Mutating a minibinder against an RHS repeat protein

A lysine set among aromatic and aliphatic side chains was the most distinctive residue of the site, a broad surface built mostly from strands on an RHS repeat protein of Brevibacillus laterosporus. The binder was a 91-residue helical miniprotein. All structures and binding effects described here were computed, and none was measured.

Target: MTRVRIWQAIRIKREIRGNIPIRHSMSWIRCRSYRAVVETEKNTYDQTTRQLLTQQNNDTKVSYTYDGFLRPTSMTTFGRTFEQRYEDEDDTPDSIMYPDGTITVYTYDELGRILSVKHPEMDKIIYEYDTSTAGDTVHVQYPNGTKIEKGFNSFGQTTGVQHFQANNKAWEEQNQYYGFWKSS

Starting binder: DYAMSLLQQLQLDTALYQNTGNEEYADEMLELLEQLAEAFEEEEDDEEFTDMAEEIEDMIEQIQNIPEGNRGPIITFMMSMLIPMIYRVLK

That lysine, target Lys150, began in salt bridges with binder Asp13 and Glu28. Helices 1 and 4 of the binder supplied most of the packing. Each trial mutated the current lead, the best binder up to that point, and was judged against it.

Trial 1. When Met78Gln and Tyr87Phe were made in helix 4, predicted binding went up. Binder Met78 had packed against target Met75, whereas glutamine hydrogen-bonded to target Gln55 and Tyr64, suggesting that this spot suited an amide. Phe87 kept the tyrosine's contact with target Met122. The pose shifted, and neither mutation was tested alone. This variant became the current lead.

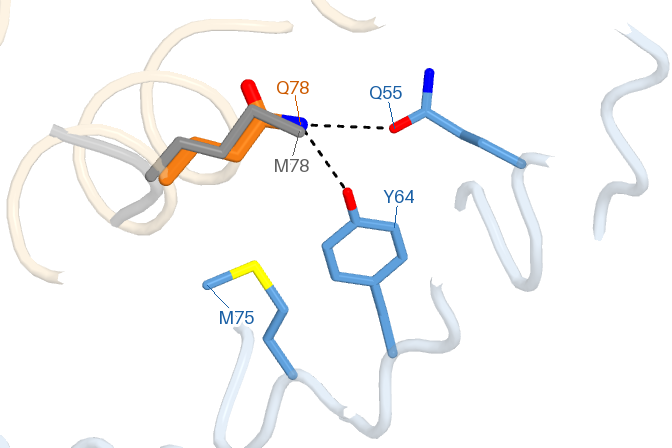
Met78Gln with target Gln55, Tyr64 and Met75, showing the old side chain in gray, the new one in orange and target residues in blue. In every panel, a dashed line is a polar contact in that particular model; the text counts only contacts that most of the models share.

Trial 2. Consider Ala53Pro, Glu55Gln and Phe77His: relative to the current lead, predicted affinity was sharply lowered. Binder Phe77 had spread across target Pro72 through Met75, Phe82, Gln84 and Ile96. The smaller, more polar histidine covered less, though it hydrogen-bonded to the Phe82 backbone. Binder positions 53 and 55 stayed clear of the target, but proline may also have disrupted helix 3.

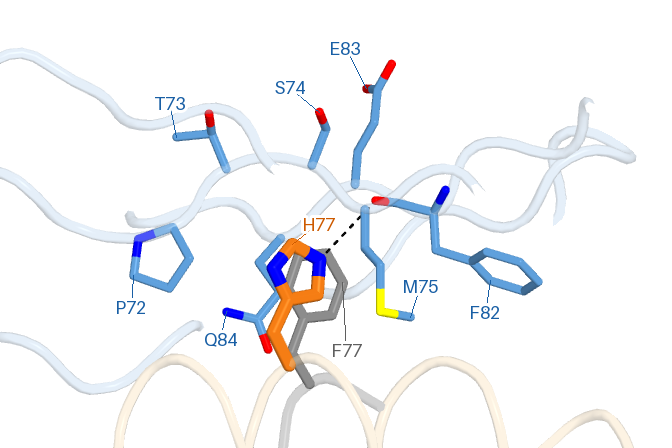
Phe77His with target Pro72, Met75, Phe82 and Gln84.

Trial 3. Entry for the Glu24Gln, Glu54Ala and Pro84Lys variant. Predicted verdict: impaired binder. In helix 4, Lys84 traded proline's packing on target His119 for a salt bridge to target Asp100. Binder Gln24 settled against target Gln157, and position 54 made no lasting contact. As the pose moved, helix 1 lost several contacts, including the hydrogen bond from Gln18 to target Tyr108, which may have outweighed the gains.

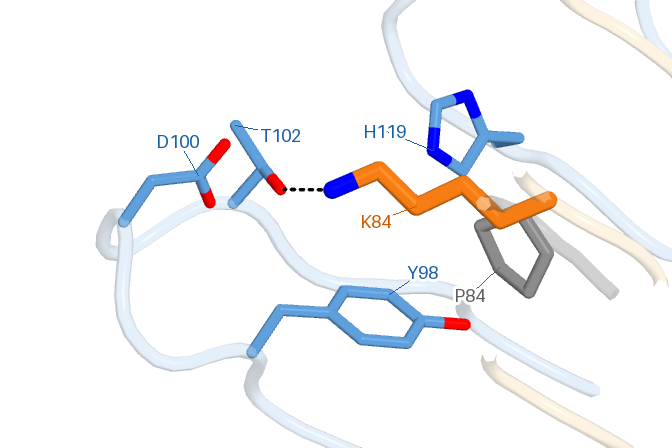
Pro84Lys with target Tyr98, Asp100 and His119.

Trial 4. With Glu28Val and Glu54Gln in place, predicted binding stayed about level. Valine removed the salt bridge from helix 2 to target Lys150, while binder Gln54 only grazed target Arg35. The bridge appeared dispensable, perhaps because binder Asp13 still paired with that lysine.

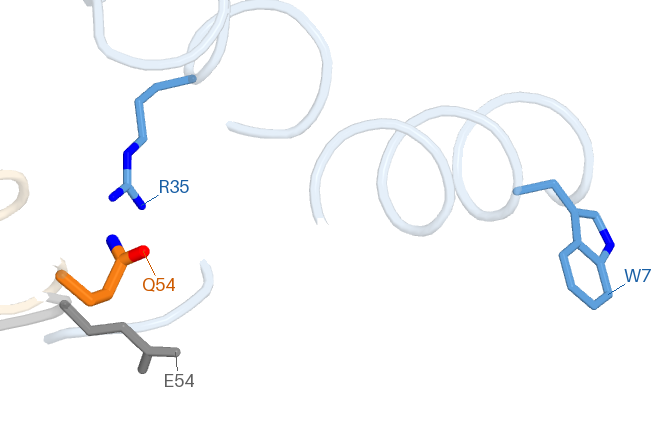
Glu54Gln with target Trp7 and Arg35.

Trial 5. Next came Glu24Ile, Ile74Thr and Pro84Lys, and modelled affinity fell far below the current lead's. In helix 4, Ile74 had rested on target Tyr64, Tyr66 and Pro72; threonine merely brushed Tyr64. Binder Ile24 met target Gln157, and Lys84 lay against target Tyr98 and His119 without a salt bridge. Lost hydrophobic packing was a plausible cause, although lysine at 84 had also featured in an earlier decline.

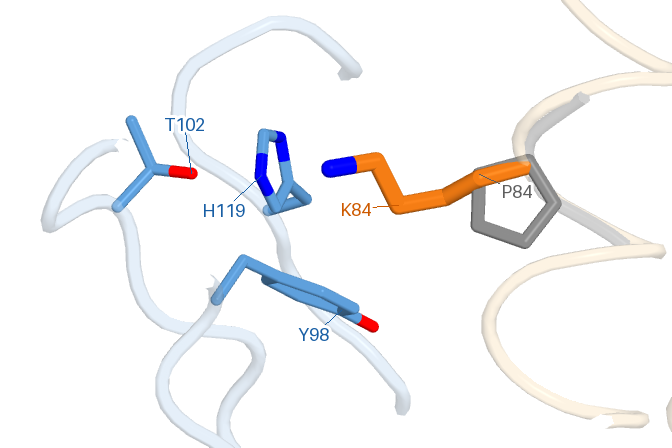
Pro84Lys with target Tyr98, Thr102 and His119, the old binder laid onto the new pose.

Trial 6. The Leu16Gln and Asp58Ser variant was predicted to be a roughly equivalent binder. In helix 1, Gln16 kept leucine's contact with target Phe152 and exchanged target Lys150 for Val138, so a polar side chain of similar size seemed acceptable. Binder Ser58, like the aspartate, only skimmed target Thr60.

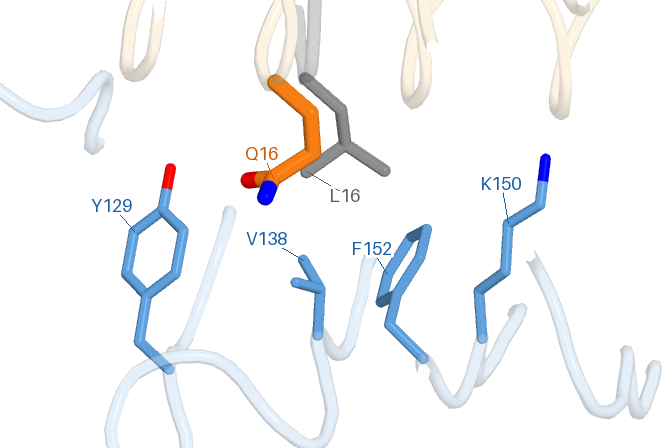
Leu16Gln with target Val138, Lys150 and Phe152.

Trial 7. Making Tyr25Phe, Asn70Gln and Pro73Asp increased predicted binding. In the binder's loop, Asn70 had lacked a stable partner; the longer glutamine hydrogen-bonded to the backbone of target Arg50 and Leu52 and leaned on Gln51. Binder Phe25 stayed on target Phe152 but gave up the hydrogen bond to the Gly156 backbone. Binder Asp73 still touched target Pro72, and its charge may have suited the start of helix 4. The three were carried forward together as the current lead.

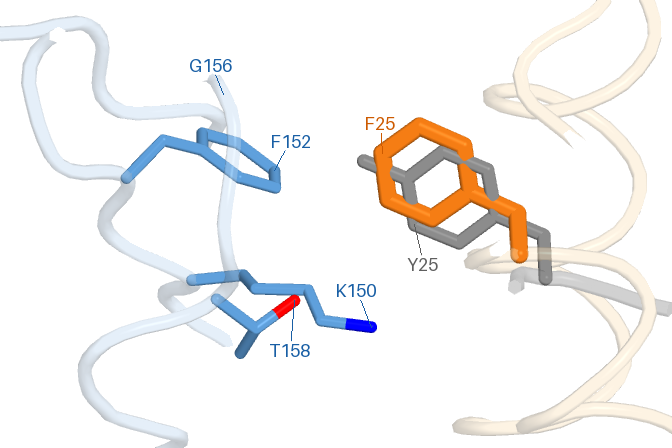
Tyr25Phe with target Lys150, Phe152 and Gly156.

Trial 8. Consider Phe25Tyr, Gln70Leu and Phe77Asn, which lowered predicted affinity. Binder Leu70 touched target Gln55, but its side chain could not form the glutamine's hydrogen bonds. Binder Asn77 retained only target Met75 and Phe82 from the broad aromatic footprint, while Tyr25 remained on target Phe152. The loss at either 70 or 77 could have explained the result.

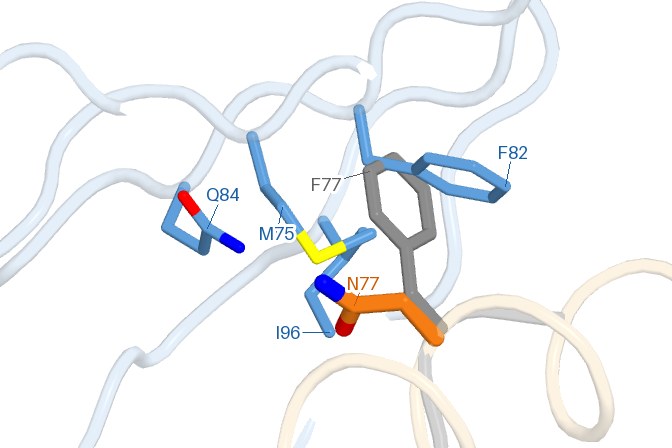
Phe77Asn with target Met75, Phe82, Gln84 and Ile96, the old binder laid onto the new pose.

Trial 9. Entry for Ser5His, Asn65Thr and Gln78Trp. Computed verdict: weaker binder. Binder His5 hydrogen-bonded to target His163 instead of touching Trp171. At the end of helix 3, Thr65 left target Glu41 and bonded to target Asn43 and Gln55. Binder Trp78 packed on target Val62 and Met75 and kept the Tyr64 hydrogen bond, but lost the one to Gln55. Its bulk may have contributed to the altered pose.

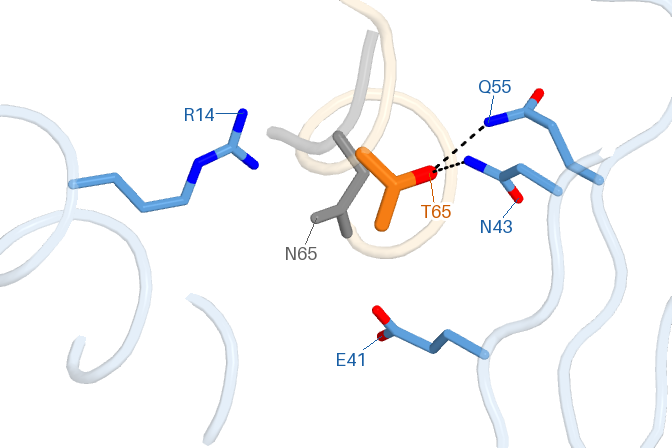
Asn65Thr with target Glu41, Asn43 and Gln55.

Trial 10. When Glu38Asp, Ile60Val and Arg88Tyr were introduced, predicted binding dropped steeply. Near the end of helix 4, Arg88 had lain against target Glu121; tyrosine hardly reached it and offered no complementary charge. Binder positions 38 and 60 stayed off the target, so any effect there was presumably on the fold. The contacts alone did not explain so large a fall.

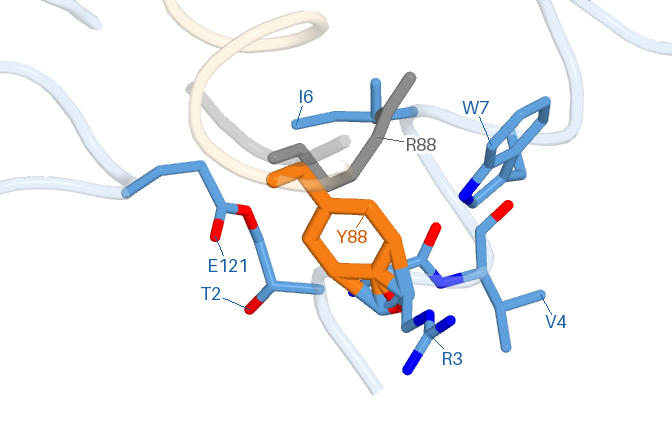
Arg88Tyr with target Arg3, Trp7 and Glu121.

Trial 11. With Phe25Tyr, Glu57Leu and Asp73Thr, modelled affinity was lowered. Binder Tyr25 regained its hydrogen bond to the target Gly156 backbone, Leu57 found target Trp7, and Thr73 stayed on target Pro72. Binder Ile74 slipped from target Tyr66 to Leu52. These contacts offered no clear reason for the decline, though two features of the current lead, Phe25 and Asp73, had been removed together.

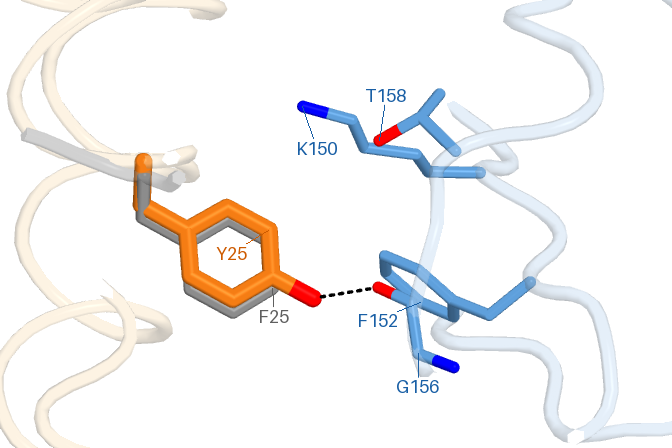
Phe25Tyr with target Phe152, Gly156 and Thr158.

Trial 12. For the Gln9Glu and Glu61Gln variant, the prediction was a comparable binder. In helix 1, Glu9 kept its packing on target Val161 and His163 and added a hydrogen bond to the histidine, but sat near the like-charged target Glu173. Binder Gln61 relieved a similar repulsion with target Glu41. The changes may have cancelled out.

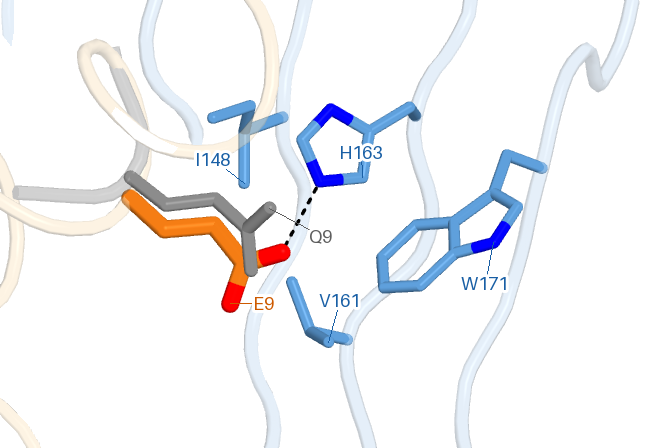
Gln9Glu with target Val161, His163 and Trp171.

Trial 13. Once Gln78Leu, Ser80Asp and Arg88Tyr were made in helix 4, predicted binding went down heavily. Leu78 lost the hydrogen bonds to target Gln55 and Tyr64 and gained little packing in return. Asp80 preserved serine's bonds to target Tyr98 and Tyr106 but put a charge beside target Ile96. Tyr88 left target Glu121 for Arg23. Each mutation was a plausible contributor.

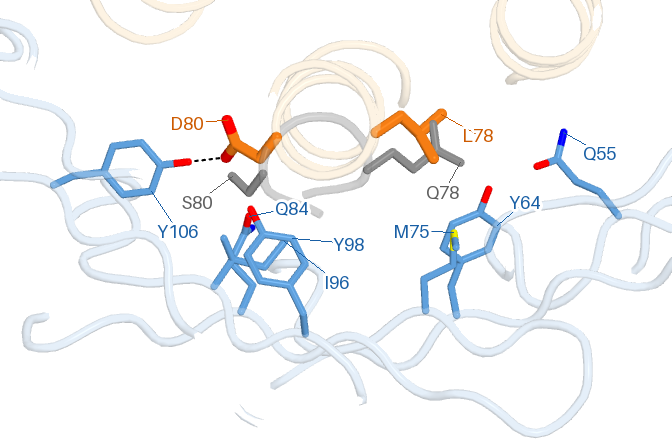
Ser80Asp and Gln78Leu with target Gln55, Tyr64, Ile96, Tyr98 and Tyr106.

Trial 14. Consider Gln8Tyr and Asn65Gly: computed affinity was reduced. In helix 1, Tyr8 stayed on target Tyr142 but traded target Ile148 for Asn144 and Thr146. Binder Gly65 kept the backbone hydrogen bond to target Asn43 and lost contact with Glu41. Glycine's flexibility may also have loosened the end of helix 3.

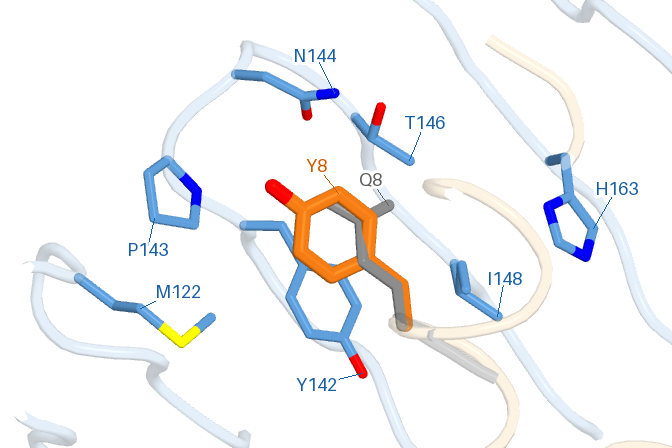
Gln8Tyr with target Tyr142, Asn144, Thr146 and Ile148.

Trial 15. Entry for the Ser5Met, Ala15Val and Gln62Lys variant. Predicted verdict: improved binder. In helix 3, Lys62 kept glutamine's contacts with target Gln55 and added a salt bridge to Glu41, a hydrogen bond to Thr60 and packing on Val62. A positive charge plausibly suited this acidic spot. In helix 1, Met5 covered target His163 as well as Trp171, and Val15 reached target Ile114 as well as Tyr127. The credit could not be divided, and all three entered the current lead.

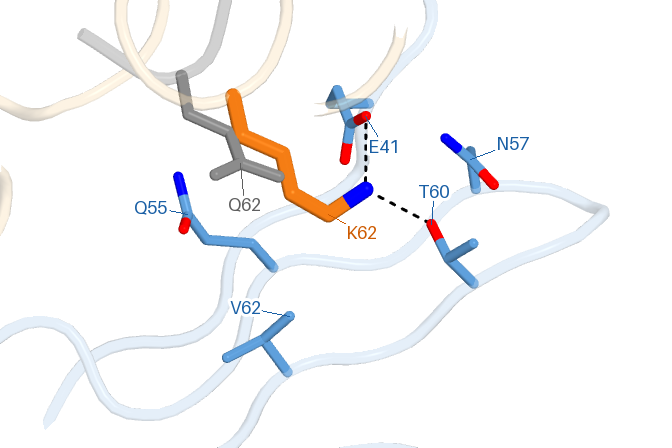
Gln62Lys with target Glu41, Gln55, Thr60 and Val62.

Trial 16. With Ile74Leu and Pro84Tyr in helix 4, predicted binding held roughly steady. Leu74 stayed on target Tyr64 and exchanged Tyr66 for Leu52 and Pro72. Tyr84 moved from target His119 to Phe82, Tyr98 and Pro99. One set of nonpolar contacts seemed to substitute for another.

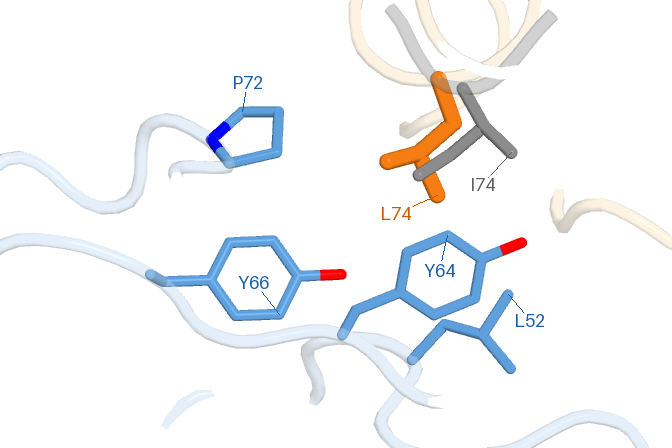
Ile74Leu with target Leu52, Tyr64, Tyr66 and Pro72.

Trial 17. Asp58Gln, combined with Ile74Leu and Pro84Tyr, neither raised nor lowered modelled affinity appreciably. Binder Leu74 and Tyr84 packed as in trial 16. Binder Gln58 kept the hydrogen bonds to target Asn57 and Thr60, added one to Asp59 and removed a repulsion with Glu41. Comparison with trial 16 suggested that this mattered little.

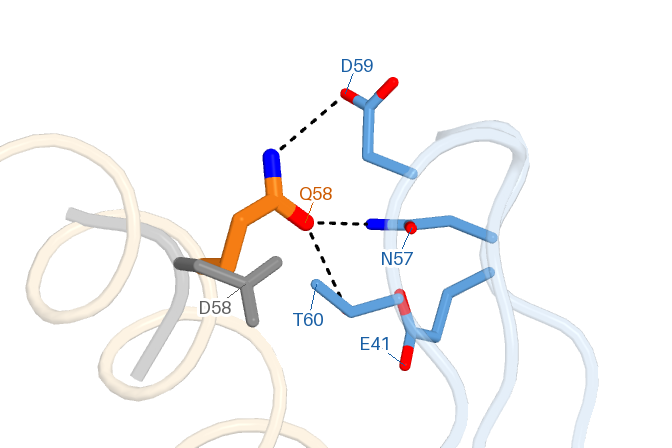
Asp58Gln with target Glu41, Asn57, Asp59 and Thr60.

The best design overall came from trial 15 and carried Ser5Met, Ala15Val, Tyr25Phe, Gln62Lys, Asn70Gln, Pro73Asp, Met78Gln and Tyr87Phe. It was predicted to bind far better than the starting binder, with a confidently modelled interface.

Final binder: DYAMMLLQQLQLDTVLYQNTGNEEFADEMLELLEQLAEAFEEEEDDEEFTDMAEEIEDMIEKIQNIPEGQRGDIITFQMSMLIPMIFRVLK

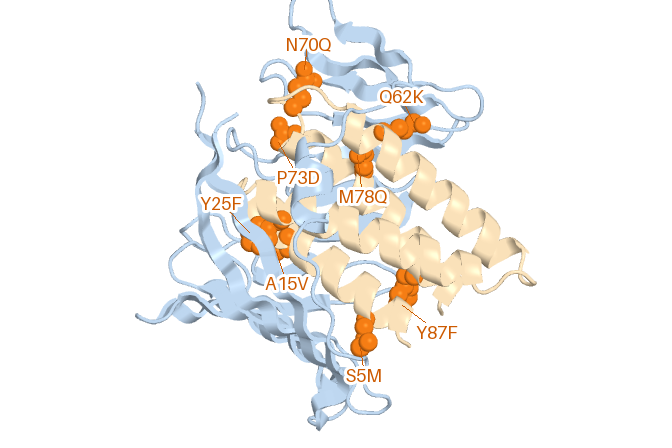
The whole final complex, with the target in pale blue, the binder in pale orange and side chains that differ from the start as orange spheres.

Mutations came in groups, so preferences at single positions remained inferences. In helix 4, the predictions favored phenylalanine at binder position 77 over target Met75 and Phe82, isoleucine or leucine at 74 against target Tyr64, and glutamine at 78 bonding to target Gln55 and Tyr64. They also favored arginine at 88 beside target Glu121, lysine at 62 facing target Glu41, and glutamine at 70 reaching the target backbone. Helix 1 did best with nonpolar side chains at 5 and 15, flanking the unchanged Leu12 and Asp13 that met target Lys150. Binder positions 16, 28 and 58 appeared tolerant.

The predictions argued against smaller polar residues at binder positions 74 and 77, leucine or tryptophan at 78, lysine at 84, tyrosine at 88, a return to tyrosine at 25, and threonine or glycine at 65. Overall they favored hydrophobic cover on the target's strands, with amides and charges placed where the target offered matching partners.